Reading the interface between an antibody Fv and a DUF2524 family protein

The target is a DUF2524 family protein from Bacillaceae: MDKDEQAHKEFLEEQLQWCKEQDCVLAEIEIKLHEMKKIAQYALNHELTAIEIEQFNAQLNELKVEVHFLEKQLHSVVH

The starting binder is an antibody Fv: VH: EVQLVQSGAEVKKPGESLKISCKGSGYTFTSSFIGWVRQMPGKGLEWMGIISPGKGTARYSPSFQGQVTISADKSITTAYLQWSSLKASDTAMYYCARELNILSESGVDLWGQGTLVTVSS VL: DIVMTQTPLSSPVTLGQPASISCRSSQSIVDIFGETLLSWLQQRPGQPPRLLIYEVSNRASGVPDRFSGSGAGTDFTLKISRVEAEDVGVYYCMQTLVDPDTFGGGTKVEIK

The site is mostly helical. It runs from L60 to Q73 of the target, with L33 and M36 alongside, and mixes hydrophobic side chains with charged ones. Binder residues carry H: for the heavy chain or L: for the light chain, and unprefixed residues belong to the target. Numbering is sequential along each chain and follows no antibody scheme.

All structures and binding outcomes here are computer predictions, not measurements. Each step makes one or more swaps in the incumbent, the best design so far, and is judged against it.

Q: In which direction does L:D31H push binding?

A: Downward, by prediction, so the start remains the incumbent. L:D31 sits in CDR-L1 near the like charge of E71. Histidine removes that negative charge, but the variant has no reliable pose to inspect. Its ring may be too bulky for this spot.

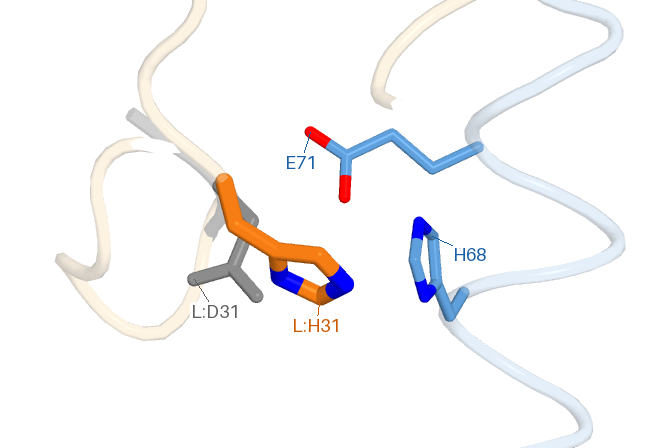
L:D31H near H68 and E71, with the old side chain in gray, the new one in orange and target residues in blue. The close-ups each come from a single predicted structure, whose polar contacts are dashed; a bond that most other predictions lack is treated as absent in the text.

Q: Does the L:D99F variant gain or lose affinity for the target?

A: It loses a great deal of predicted affinity and is dropped. In CDR-L3, L:D99 rests against K72, forms a salt bridge with it and shares a backbone-to-backbone hydrogen bond. The phenylalanine variant cannot be placed with confidence. An aromatic ring cannot supply the salt bridge, which suggests that the charge pairing matters.

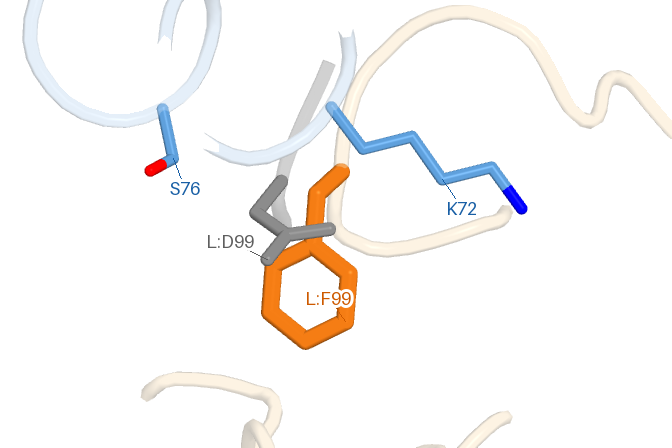
L:D99F beside target residues K72 and S76.

Q: How would binding shift if the binder took on H:N101V and L:D31P?

A: It is predicted to weaken sharply, and neither swap is kept. H:N101 in CDR-H3 lies against H68 and hydrogen-bonds to it, while L:D31 neighbours E71. Valine has no polar side-chain group, and proline could distort CDR-L1. With the swaps made together and no trustworthy pose, the blame cannot be assigned.

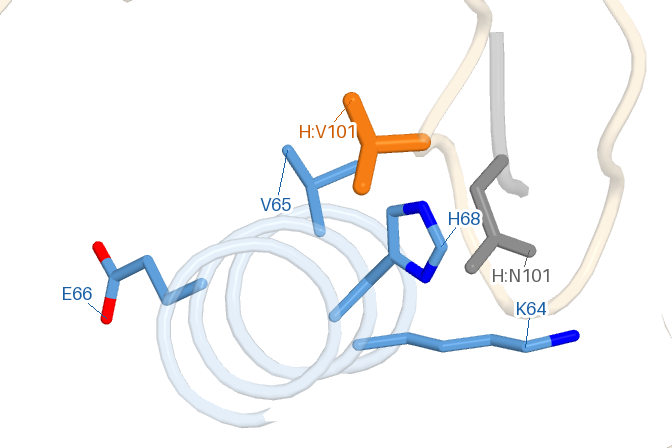
H:N101V laid onto the incumbent's pose, with target residues K64, V65, E66 and H68.

Q: Would H:N101L be a step backward for this binder?

A: Yes, modelled binding worsens greatly, and the incumbent stands. Leucine is close to asparagine in size but lacks the amide that bonds to H68, and no convincing complex emerges. Both variants with a hydrophobic residue here fare badly, so the position probably suits a compact polar side chain.

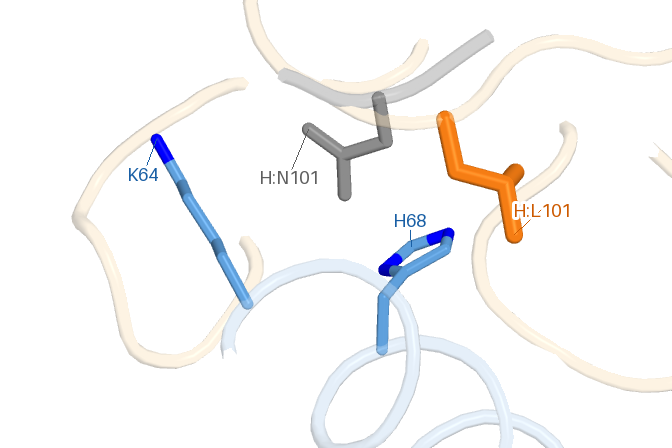
H:N101L beside target residues K64 and H68.

Q: Which way does L:D31N move binding?

A: Upward in the prediction, and this variant becomes the incumbent. Aspartate holds a negative charge close to E71, whereas asparagine only brushes that glutamate. The likely benefit is relief from repulsion with almost no change in shape. That would also explain why histidine, which removes the charge but adds bulk, does not help.

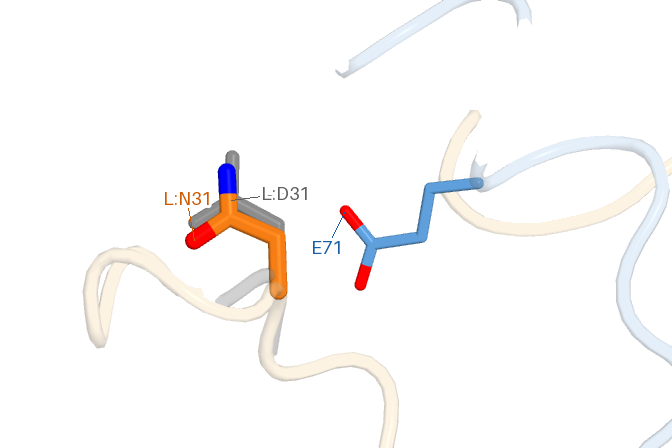
L:D31N beside target residue E71.

Q: Is affinity gained or lost with L:D99R?

A: Much of the computed affinity is lost, so L:D99 stays. The swap replaces the acidic partner of K72 with a long, positive side chain, and the binding pose becomes uncertain. Repulsion from the lysine is plausible. Since neutral phenylalanine also fails, the simplest shared explanation is the missing aspartate.

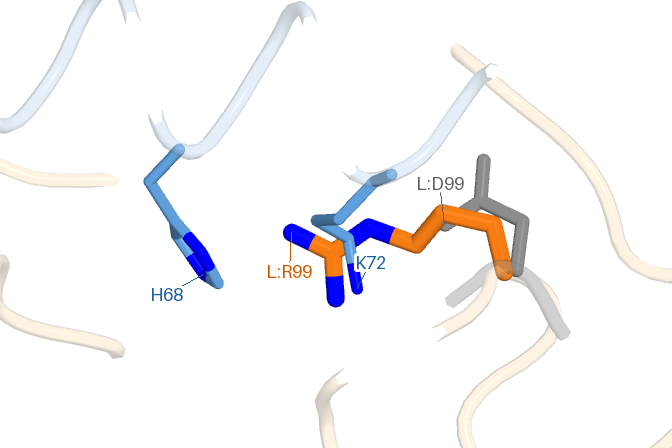
L:D99R laid onto the incumbent's pose, with target residues H68 and K72.

Q: What would happen to binding if the binder took on L:I32H?

A: It is expected to weaken, and the swap is set aside. L:I32 in CDR-L1 nestles against the target's L33, V67 and E71, with a backbone hydrogen bond to E71. Histidine keeps all of this except V67, reaches I29 and adds a hydrogen bond to E71. Meanwhile L:L97 loses its contact with E71. The extra polar bond apparently does not repay the disturbed packing.

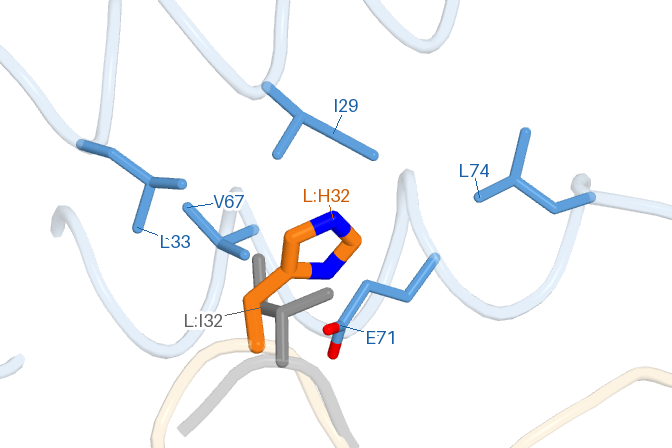
L:I32H among target residues I29, L33, V67, E71 and L74.

Q: Would H:R59Y together with L:N31R set the binder back?

A: Yes, predicted binding falls steeply, and both are discarded. H:R59 in CDR-H2 lies against F69 and Q73 and hydrogen-bonds to the F69 backbone, while L:N31 grazes E71. Tyrosine might not reproduce that bond, and arginine might crowd CDR-L1. The variant has no dependable pose, and this step cannot separate the two effects.

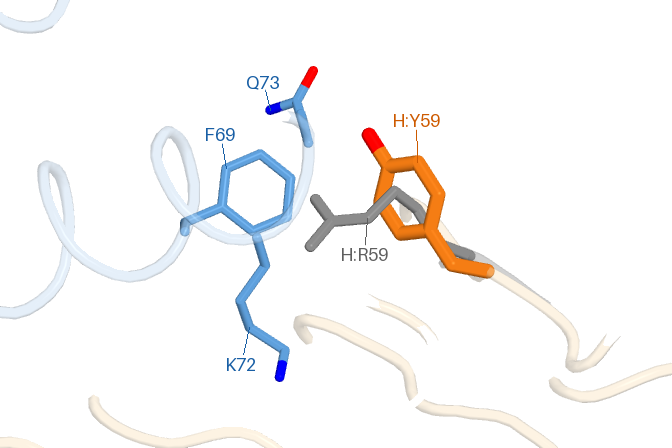
H:R59Y beside target residues F69, K72 and Q73.

Q: In which direction does H:S52L push binding?

A: Upward, as modelled, and the swap joins L:D31N in the incumbent. Serine at this CDR-H2 position touches F69, while leucine spans both V65 and F69. Elsewhere H:I50 comes to rest on K72, and H:R59 gives up its packing and hydrogen bond with F69. Covering more of the hydrophobic patch seems to outweigh that loss.

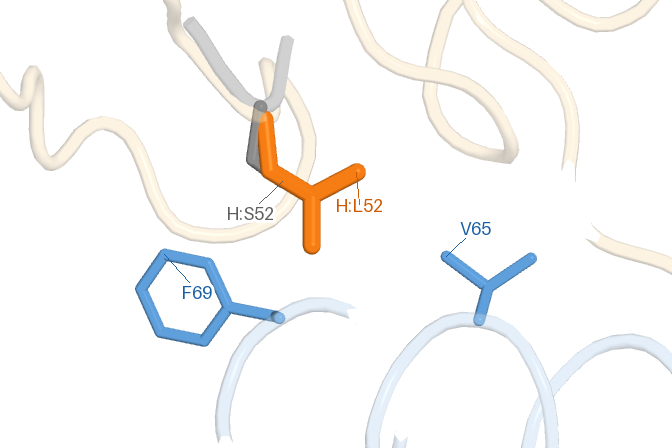
H:S52L beside target residues V65 and F69.

Q: Does the H:E99S variant gain or lose affinity?

A: Neither; predicted affinity is about the same, and the incumbent stays. H:E99 in CDR-H3 hydrogen-bonds to H68 and forms a salt bridge with K72, while serine makes no lasting contact. H:R59 recovers its interactions with F69, and H:L52 slips off V65. These changes may cancel, or the glutamate's bonds may be worth little once the cost of shedding water is paid.

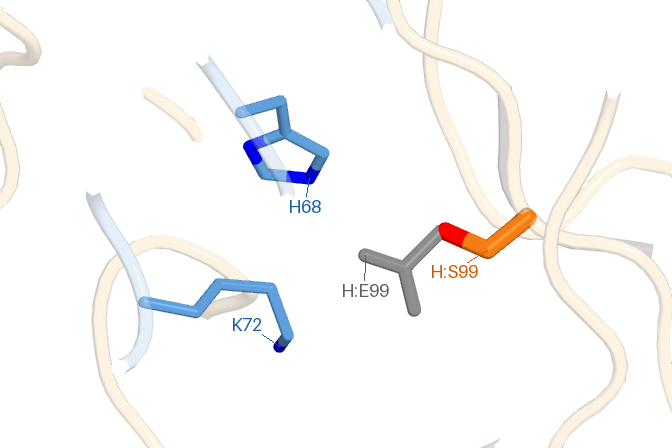
H:E99S beside target residues H68 and K72.

Q: How would binding shift with H:L103Y and L:V30L?

A: It is predicted to hold roughly level, so neither is carried forward. H:L103 in CDR-H3 leans on L60 and N61. Tyrosine leans on M36, L60 and K64 and keeps the backbone hydrogen bond to N61. In CDR-L1, L:L30 only skims E71, as the valine does, and elsewhere H:F33 picks up K72. Reaching more of the target brings no evident gain here.

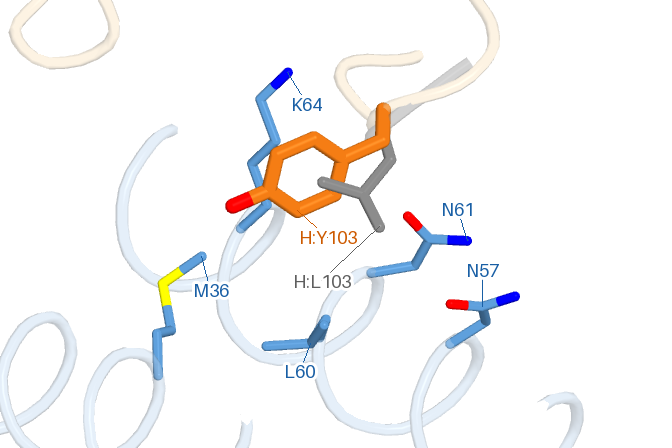
H:L103Y among target residues M36, N57, L60, N61 and K64.

Q: Would H:S31M be a step backward?

A: No, in the prediction it is more like standing still, and the serine is retained. H:S31 in CDR-H1 scarcely reaches V65, whereas methionine lies against both E62 and V65. The added contact may only just pay for restraining a long, flexible side chain.

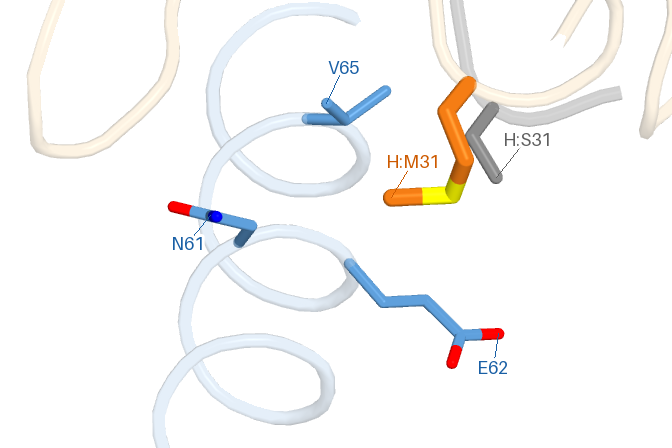
H:S31M beside target residues N61, E62 and V65.

Q: Where do H:L103V and L:I32V together push binding?

A: Nowhere much; computed binding stays put, as does the incumbent. H:V103 keeps the contact with L60 and the backbone bond to N61, but no longer packs against N61. L:V32 matches what isoleucine does in the incumbent, touching the target's L33 and E71 and bonding to E71 through its backbone. L:V98 gains a contact with the target's H75. Both swapped positions seem to tolerate a smaller hydrophobic residue, at least in combination.

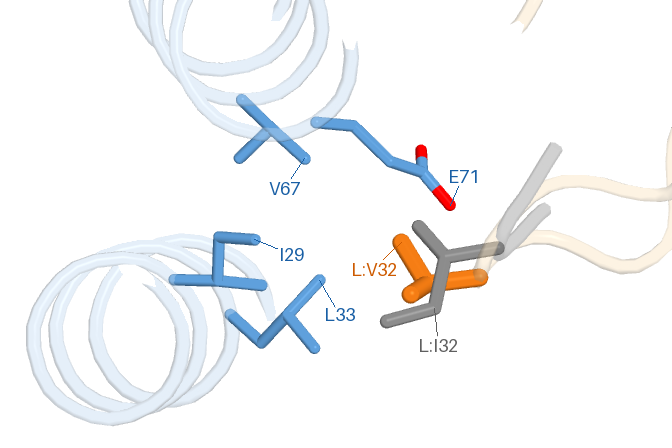
L:I32V among target residues I29, L33, V67 and E71.

Q: Does a variant with H:E99Y and H:L103N gain or lose affinity?

A: It loses predicted affinity and is not kept. Tyrosine gives up the glutamate's bonds to H68 and K72 and only grazes the lysine. Asparagine retains just a faint touch on N61, without leucine's packing or backbone bond. H:I102 also loses its backbone bond to K64, although H:R59 regains its hold on F69. The earlier tolerance of H:E99S hints that losing the hydrophobic H:L103 is the trouble, but the bulk of H:Y99 could also be responsible.

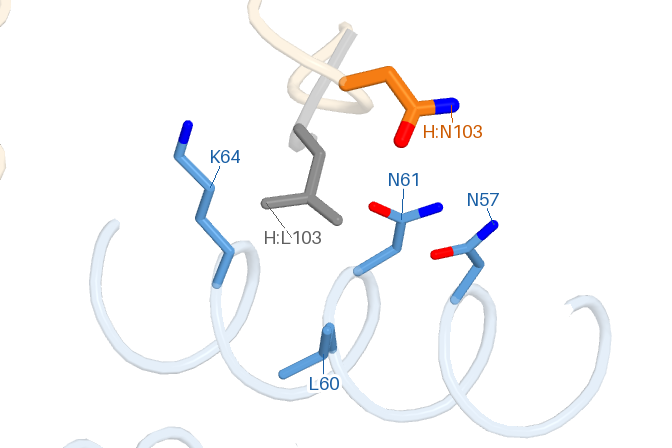
H:L103N among target residues N57, L60, N61 and K64.

Q: How would binding respond if the binder took on H:F33L and H:K55Y?

A: It is predicted to strengthen, and both swaps enter the incumbent. In CDR-H1, H:F33 contacts V65, H68 and F69, and leucine trades V65 for K72. In CDR-H2, H:K55 touches only F69, while tyrosine spreads across K32, E66, F69 and L70. H:L52 also reaches E66, and H:R59 again packs against F69 and bonds to its backbone. The broad aromatic contact is an attractive explanation, but neither swap is tested alone, so the credit belongs to the pair.

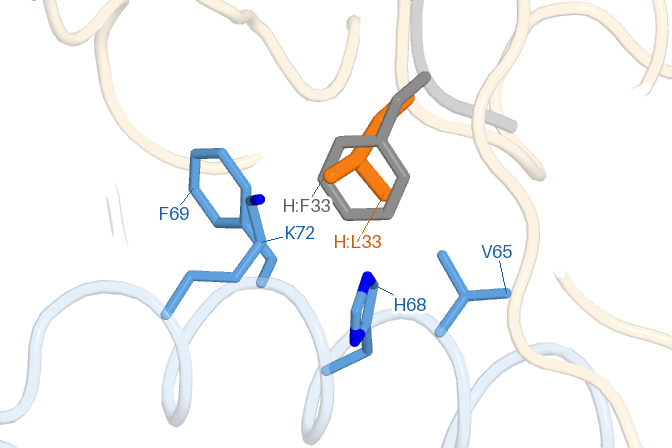
H:F33L among target residues V65, H68, F69 and K72.

Q: Would L:N31R on its own be a step backward?

A: Yes, modelled binding is far worse, and the asparagine stays. L:N31 makes only glancing contact with E71. Arginine might seem a natural partner for that glutamate, yet the variant settles into no credible pose. Taken with the histidine result, this suggests that there is little room here, whatever the charge. The same swap could account for the earlier loss alongside H:R59Y, whose own effect remains unknown.

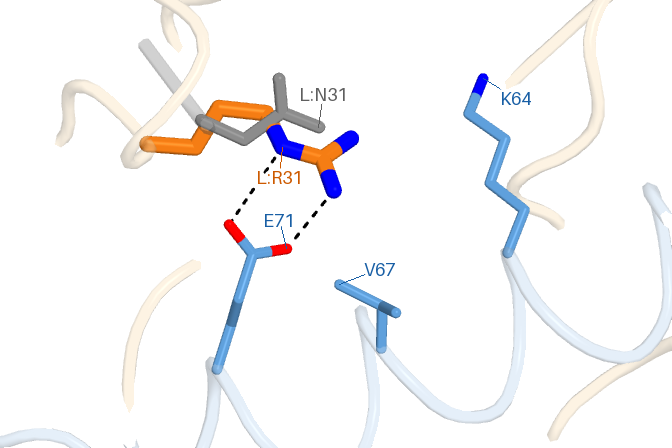
L:N31R beside target residues K64, V67 and E71.

The best design overall carries L:D31N, H:S52L, H:F33L and H:K55Y. It is predicted to bind far better than the start, and its interface is modelled with confidence.

Its sequence is: VH: EVQLVQSGAEVKKPGESLKISCKGSGYTFTSSLIGWVRQMPGKGLEWMGIILPGYGTARYSPSFQGQVTISADKSITTAYLQWSSLKASDTAMYYCARELNILSESGVDLWGQGTLVTVSS VL: DIVMTQTPLSSPVTLGQPASISCRSSQSIVNIFGETLLSWLQQRPGQPPRLLIYEVSNRASGVPDRFSGSGAGTDFTLKISRVEAEDVGVYYCMQTLVDPDTFGGGTKVEIK

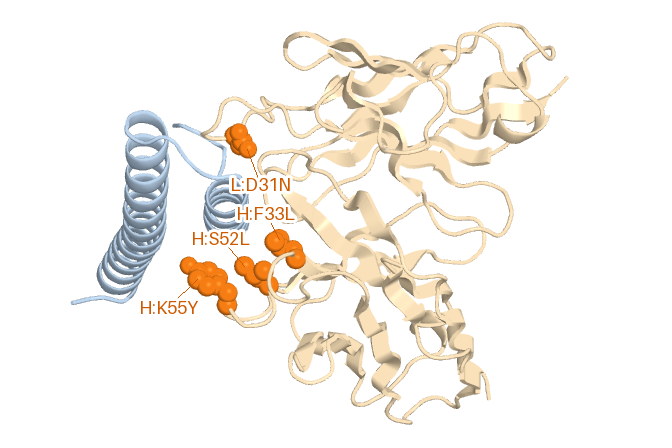
The whole final complex, with the target in pale blue, the binder in pale orange and the side chains that differ from the start as orange spheres.

For this target, the predictions favor hydrophobic and aromatic cover around F69. H:L33, H:L52 and H:Y55 supply it, and H:R59 adds a hydrogen bond to the target's backbone. Next to that patch they favor polar partners: an aspartate at L:99 for K72 and an asparagine at H:101 against H68, although the latter shows only packing in the final model. L:D101 and H:E99 also pair with K72, but H:E99 can become serine at little predicted cost.

Toward the target's L33 and L60, the predictions favor keeping hydrophobic side chains at L:32 and H:103, with some freedom in size, along with their backbone bonds to E71 and N61. H:I102, L:F33 and L:E35 hold the region around K64, though no step tests them. Beside E71, the preferred residue at L:31 is the small, neutral asparagine.

The changes to avoid, by these predictions, are an acid or a bulky residue at L:31, an aromatic or positive residue at L:99, a hydrophobic residue at H:101, histidine at L:32, and the combination of H:E99Y with H:L103N.